User: How can a binder suit a site where greasy and aromatic side chains lie close to charges of both signs? The target is a Clostridium phosphopantetheine-protein transferase, and the binder is a nanobody.

Target: MKLYALKITQNIPQPLFNNLLSFLSEEKQKKINKFIKKEDADRSLIGDILIREALLCDFQIRNIKFNYNAYGKPYLINDPHIFFNISHSGDWVVCAINDCEIGIDIEKVDRFDLDIAKHFFSEKEYFNLIKIAPLKRIEHFYDLWTLKESYIKAYGMGLNLDLRSFSIEIHKNKFILQTKNDFTNCFFKQFDIDKNYKLSVCTIQDSFPREIILKNLYSLNLLEQIKT

Starting nanobody: EVQLVESGGGLVQAGGSLRLSCAASGFSIKYFLMGWYRQAPGKQRVVVASISSYGGTLYSNSVKGRFTISRDNAKNTVYLQMNSLKPEDTAVYYCAKLSRHPFKDDADEDAYWGQGTQVTVSS

Here is the predicted structure of the unmutated complex.
Amino acid sequence: MKLYALKITQNIPQPLFNNLLSFLSEEKQKKINKFIKKEDADRSLIGDILIREALLCDFQIRNIKFNYNAYGKPYLINDPHIFFNISHSGDWVVCAINDCEIGIDIEKVDRFDLDIAKHFFSEKEYFNLIKIAPLKRIEHFYDLWTLKESYIKAYGMGLNLDLRSFSIEIHKNKFILQTKNDFTNCFFKQFDIDKNYKLSVCTIQDSFPREIILKNLYSLNLLEQIKT
Amino acid sequence: EVQLVESGGGLVQAGGSLRLSCAASGFSIKYFLMGWYRQAPGKQRVVVASISSYGGTLYSNSVKGRFTISRDNAKNTVYLQMNSLKPEDTAVYYCAKLSRHPFKDDADEDAYWGQGTQVTVSS
């Protein structure tokens, strides 16, 4: 497993944006050009670029074609043994590459509505949340939310999975999945990428890297491909 | 081909009611998270309500107690009942097949959108 992250600290200058956009499919270019907010366009662009950078660096794969499963999870047409997942929130874009099922979720820690927790957490999870002191609930909510989202992304059934149909017990740095779903042999890890964010990863093997590979927008190996 | 066709918009006086309909084709709504979003002129599209395949509903704080989302899987149609309408509810309303659970004001870039229906609430 390898994890990649890129922080977008400022709006991407238009010349660089256009160069990076040229690597994407025409359909994705059209989607990105429809965003009203520059920040949304930049995150979407870098989400696609980061996976392309990772595949180039680790696998020497240059010509990338995506397809989508019945639930909208992307996969590689020509390299179906390479699993990946992408997430972005706020300033961060993250990507995971693995040899088996993988889900990754990053969320900026912010205010949350208790109705969200009530609708999407199991009764046990919600009850445990409301017992926590209000100032600490925010951290626990995003711990649990990112863990649950990483699970559904690894499962690959997307929004067809009832988030209340399973529970994740948090015991310090140990995570215990309680589910009646057929996706049961899951391992989780959280990564401390930024104090204002929660980042969770789910897979079917207990094999996680110690560190996240940080990429810099101006030194991507993809950019060296343009020069030649 | 996936299509979402909104209807039931129009002009209504404040305090009035409207019922929006979203007829889906090319997929079965019973398997998907469906939602209603709205966009006021010059503003971002924001979530109004969502309904999951298991029947869970979520509402924005601005519409709680006034709006009700529902689904009819046999008709492949999603509804938004809008009561006690206010001028601030004036927007284009979009039906969506969501790609992620609605959680923040973040854009759902992989959502499938309808063309929208105009709702105008006069004072």

Model: It has to cover nonpolar surface while accommodating the charges nearby. All structures and binding effects here are computed, not measured. Numbering is sequential along each chain, with no antibody scheme. Each candidate is built on and compared with the baseline, the best design so far.

User: In CDR2, the backbone of T57 hydrogen-bonds to target H119. What does T57->A do?

Model: Predicted affinity falls, so T57 stays. No reliable pose emerges, and since alanine keeps the backbone, that bond alone doesn't explain the loss.

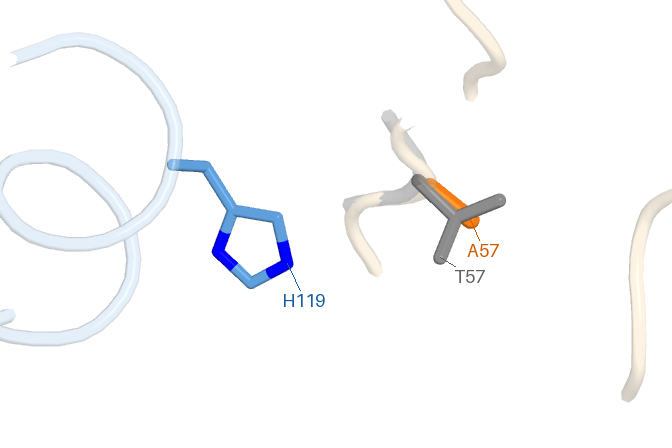
T57->A is overlaid on the baseline pose near target H119, with the old side chain gray, the new one orange and target residues blue. The close-ups each come from a single predicted structure, whose polar contacts are dashed; some don't hold up in repeat predictions, and the text doesn't count them.

User: Y31 in CDR1 makes a backbone hydrogen bond to target N160. What about Y31->K?

Model: This candidate is expected to be a much weaker binder. Its placement is uncertain, but a flexible cation may be a poor substitute for an aromatic ring.

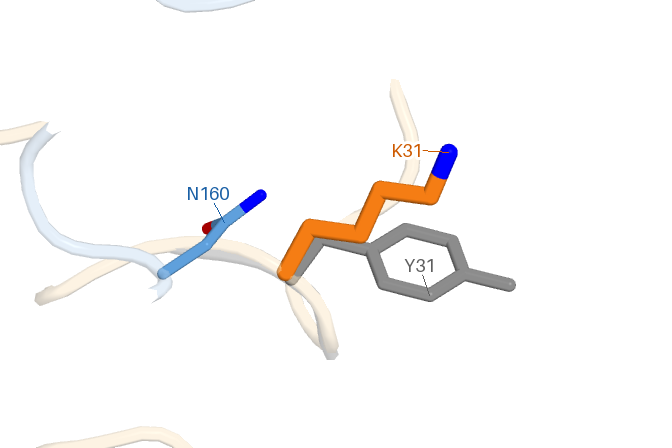
Y31->K is overlaid on the baseline pose beside target N160.

User: And Y31->S, at that same contact?

Model: Predicted affinity again falls sharply, with no dependable pose. Long and short replacements both lose, suggesting that the ring matters. Y31 stays.

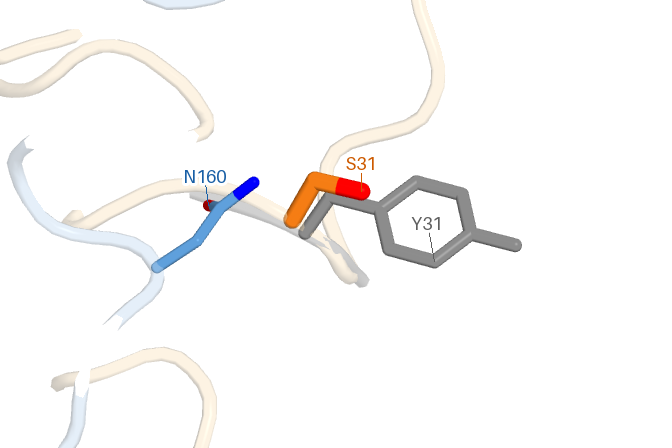
Y31->S is overlaid on the baseline pose near target N160.

User: Y54 in CDR2 rests against target D162. How does Y54->D fare?

Model: A weaker binder is expected. The geometry is unresolved, though trading a ring for a carboxylate beside another carboxylate plausibly costs packing and adds repulsion.

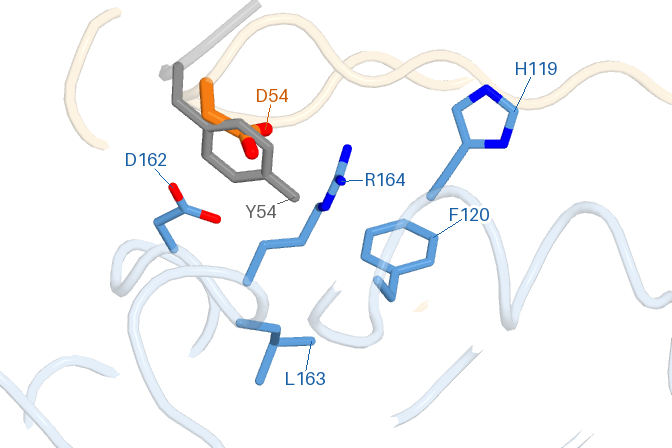
Y54->D appears with target H119, F120, D162, L163 and R164.

User: F103 in CDR3 lies against target E107, I116, F141, Y142 and W145. What follows from F103->P?

Model: Predicted affinity falls. There is no trustworthy pose, but proline probably cannot fill this largely hydrophobic pocket, and it constrains the loop.

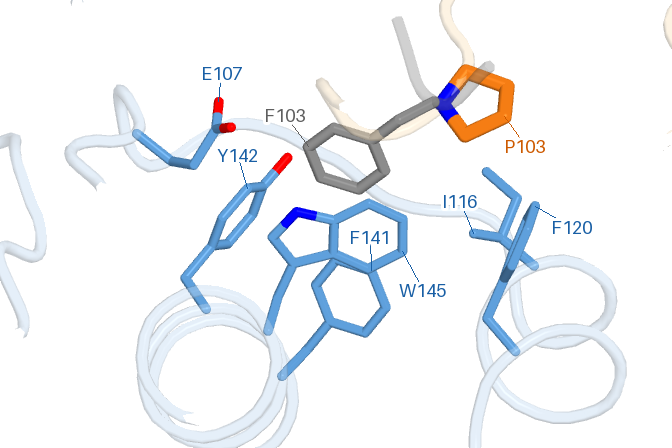
F103->P is shown among target I116, F141, Y142 and W145.

User: S99 in CDR3 only grazes target L159. What about S99->A?

Model: It is expected to be a weaker binder, and its pose is uncertain. So marginal a contact doesn't explain the result.

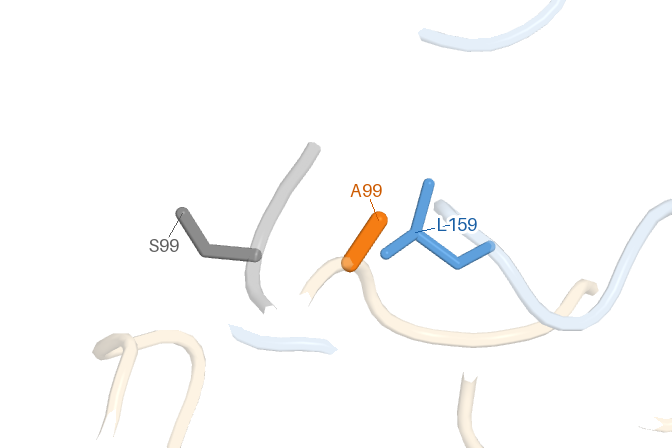
S99->A is overlaid on the baseline pose by target L159.

User: D110 in CDR3 forms a salt bridge with target K31. What does D110->E do?

Model: Predicted affinity falls steeply, leaving the starting design as the baseline. The candidate cannot be placed reliably. As the charge is unchanged, side-chain length may be what matters.

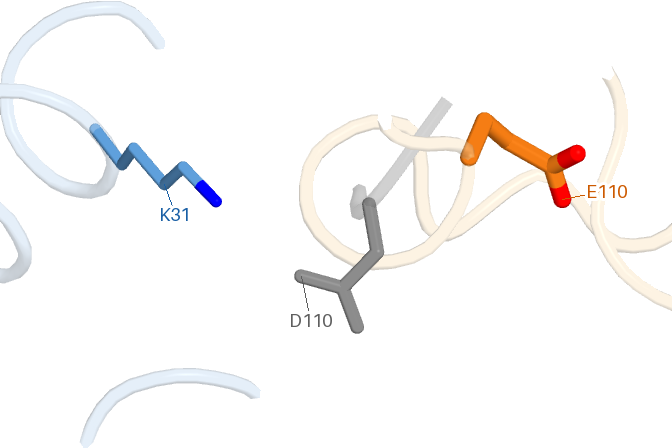
D110->E is overlaid on the baseline pose near target K31.

User: R100 in CDR3 makes a salt bridge to target E107. What happens with R100->K?

Model: Predicted affinity rises, and this candidate becomes the baseline. K100 gives up the bridge and just brushes target L159. The pose shifts, bringing binder Y31 against target Y71 and binder Y54 against target N160, while binder E109 ends up near the like charge of target D40. The gain may come from this new packing more than from lysine's own contact.

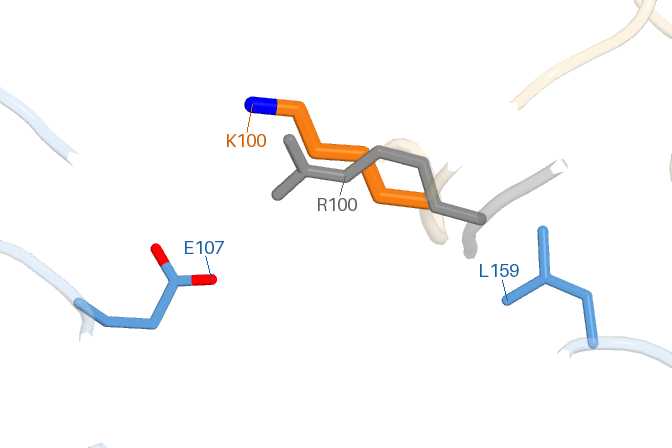
R100->K is shown with target E107 and L159.

User: S53 in CDR2 now hydrogen-bonds to target N160. How about S53->I?

Model: A far weaker binder is expected. I53 finds no stable partner, and the pose moves. Binder Y31 and F32 leave target Y71, and binder Y54 leaves target N160. New CDR3 contacts, including a salt bridge from D106 to target R43, apparently cannot compensate. The position seems to need a small polar group.

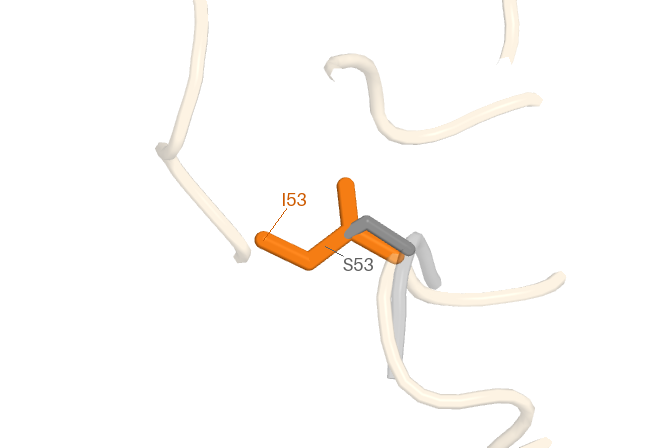
S53->I is shown with the earlier binder overlaid on the new pose.

User: E109 in CDR3 touches target F35, D40 and H88, hydrogen-bonds to that histidine and forms a salt bridge with target R43. What does E109->R do?

Model: Predicted affinity is about level, so the baseline stands. R109 pairs with target D40 and lies against target H88 and R43, now a like charge. Elsewhere, binder K64 loses its bridge to target D115. Reversing the charge seems to exchange one repulsion for another.

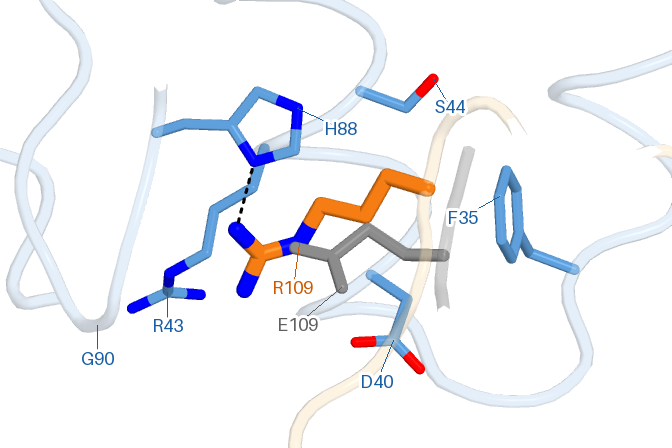
E109->R appears among target F35, D40, R43 and H88.

User: F32 in CDR1 leans on target Y71. What comes of F32->L?

Model: There is a large fall in predicted affinity. L32 makes a backbone hydrogen bond to target N160, but binder S53 loses its bond there, and neither binder Y31 nor L32 lies against target Y71. Despite added CDR3 contacts, disrupting this aromatic cluster appears costly.

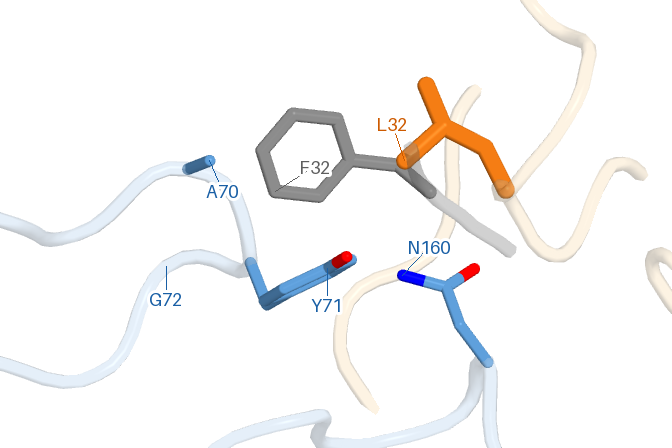
F32->L is shown with target A70, Y71, G72 and N160.

User: Back at binder S53 and its bond to target N160, what about S53->R?

Model: This is expected to be a much weaker binder, with no credible pose. Arginine and isoleucine differ chemically but both outsize serine, which suggests limited room.

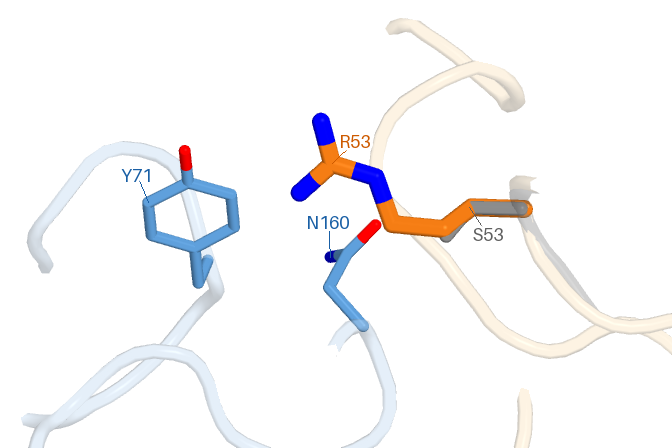
S53->R is overlaid on the baseline pose near target Y71 and N160.

User: H101 in CDR3 nestles among target F120, W145, L159 and L163. How does H101->E fare?

Model: Predicted affinity falls heavily. The pose is unreliable, but burying a carboxylate among nonpolar groups, near target E149, is a likely penalty.

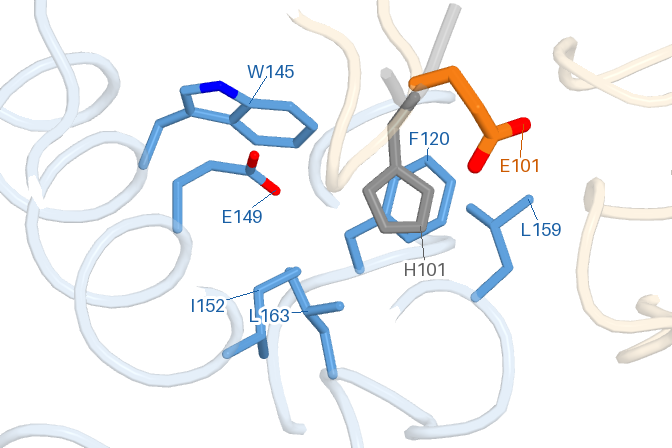
H101->E appears with target F120, W145, E149, L159 and L163.

User: Binder E109 still sits by target F35, D40, R43 and H88. What does E109->L do?

Model: Predicted affinity rises greatly, and the change joins K100 in the baseline. L109 fits against all four residues, and its backbone hydrogen-bonds to target K31, as does that of binder A111. Some contacts lapse, including binder H101 with target L163. Glutamate and arginine each meet a like charge here, whereas leucine probably covers the patch without repulsion and sheds water more easily.

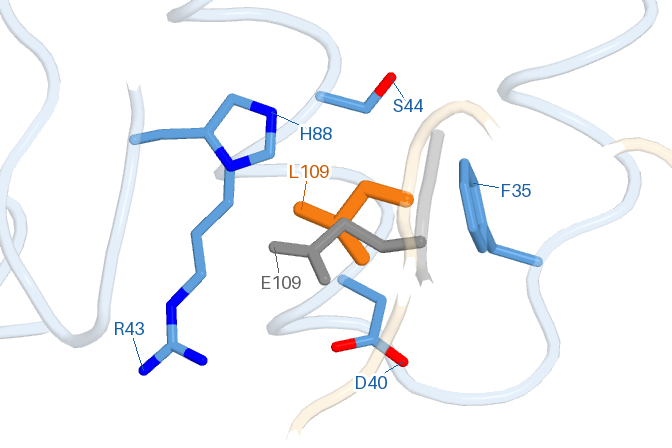
E109->L is shown among target F35, D40, R43, S44 and H88.

User: Binder Y54 now contacts target N160 and D162. What about Y54->F?

Model: The candidate is expected to be a weaker binder, so tyrosine stays. F54 keeps the contact with target D162 but loses target N160, suggesting that the hydroxyl contributes.

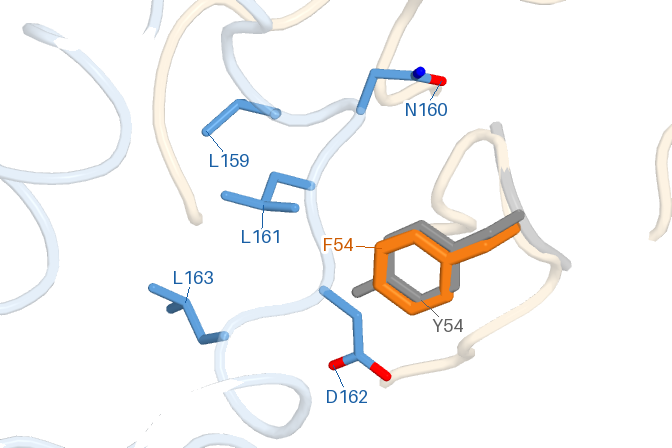
Y54->F appears beside target L159 through L163.

User: L33 in CDR1 touches target L159. What does L33->M do?

Model: Predicted affinity hardly moves, and L33 is kept. M33 touches the same residue, so either nonpolar chain seems adequate. Extra contacts elsewhere, including a hydrogen bond from binder H101 to target E149, bring no clear benefit.

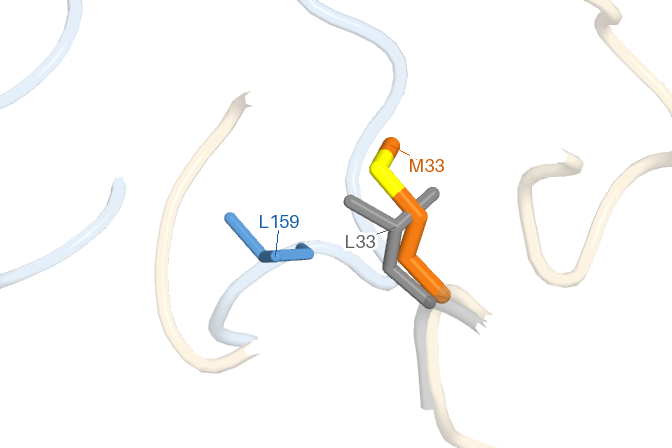
L33->M is shown with target L159.

User: Y112 in CDR3 lies against target K31. And Y112->S?

Model: Binding is expected to be about as strong, and the baseline is unchanged. S112 has no lasting target contact, while the backbone of binder D110 gains a bond to target K31. Either that compensates or the ring contributes little.

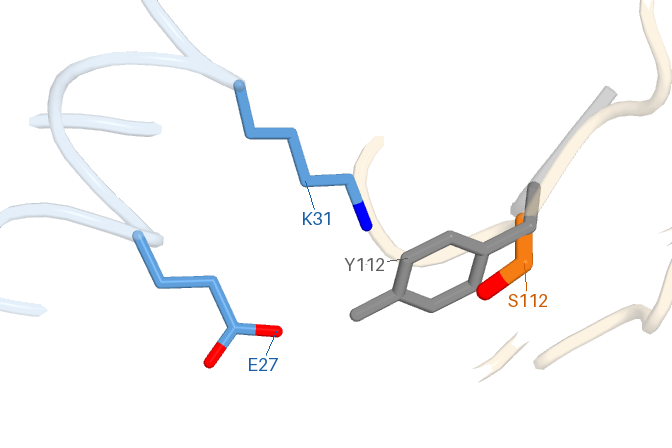
Y112->S appears with target E27 and K31.

User: Which design is best overall?

Model: The one carrying R100->K and E109->L. It is expected to be a much stronger binder than the start, and its interface is modelled with confidence.

Its sequence: EVQLVESGGGLVQAGGSLRLSCAASGFSIKYFLMGWYRQAPGKQRVVVASISSYGGTLYSNSVKGRFTISRDNAKNTVYLQMNSLKPEDTAVYYCAKLSKHPFKDDADLDAYWGQGTQVTVSS

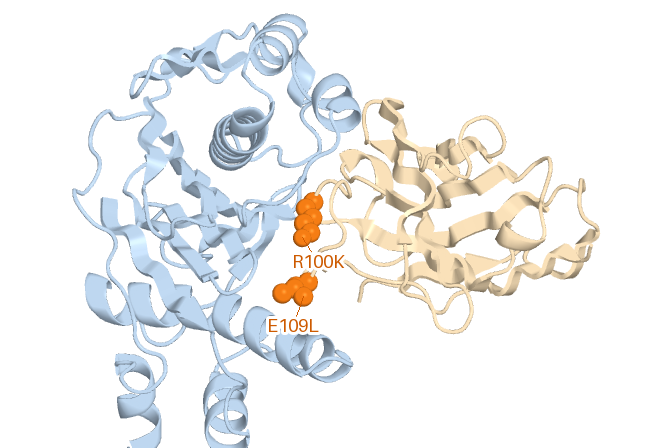
The final complex shows the target in pale blue and the binder in pale orange, with the changed side chains, K100 and L109, as orange spheres.

User: What does this target want from a binder?

Model: The predictions favor rings at binder H101 and F103, in the hydrophobic patch around target W145, and nonpolar leucine at binder 109, where target D40 and R43 present opposite charges. Elsewhere in CDR3, they prefer lysine to arginine at 100 and aspartate to glutamate at 110. They also favor aromatic binder Y31 and F32 against target Y71, with small, polar S53 and hydroxyl-bearing Y54 of CDR2 facing target N160. Binder T57 and S99 are worth keeping for less clear reasons, while positions 33 and 112 tolerate the changes tried. On the binder, the predictions argue against bulk at 53, acids at 54 or 101, either charge at 109, and losing the rings at 31, 32 or 103.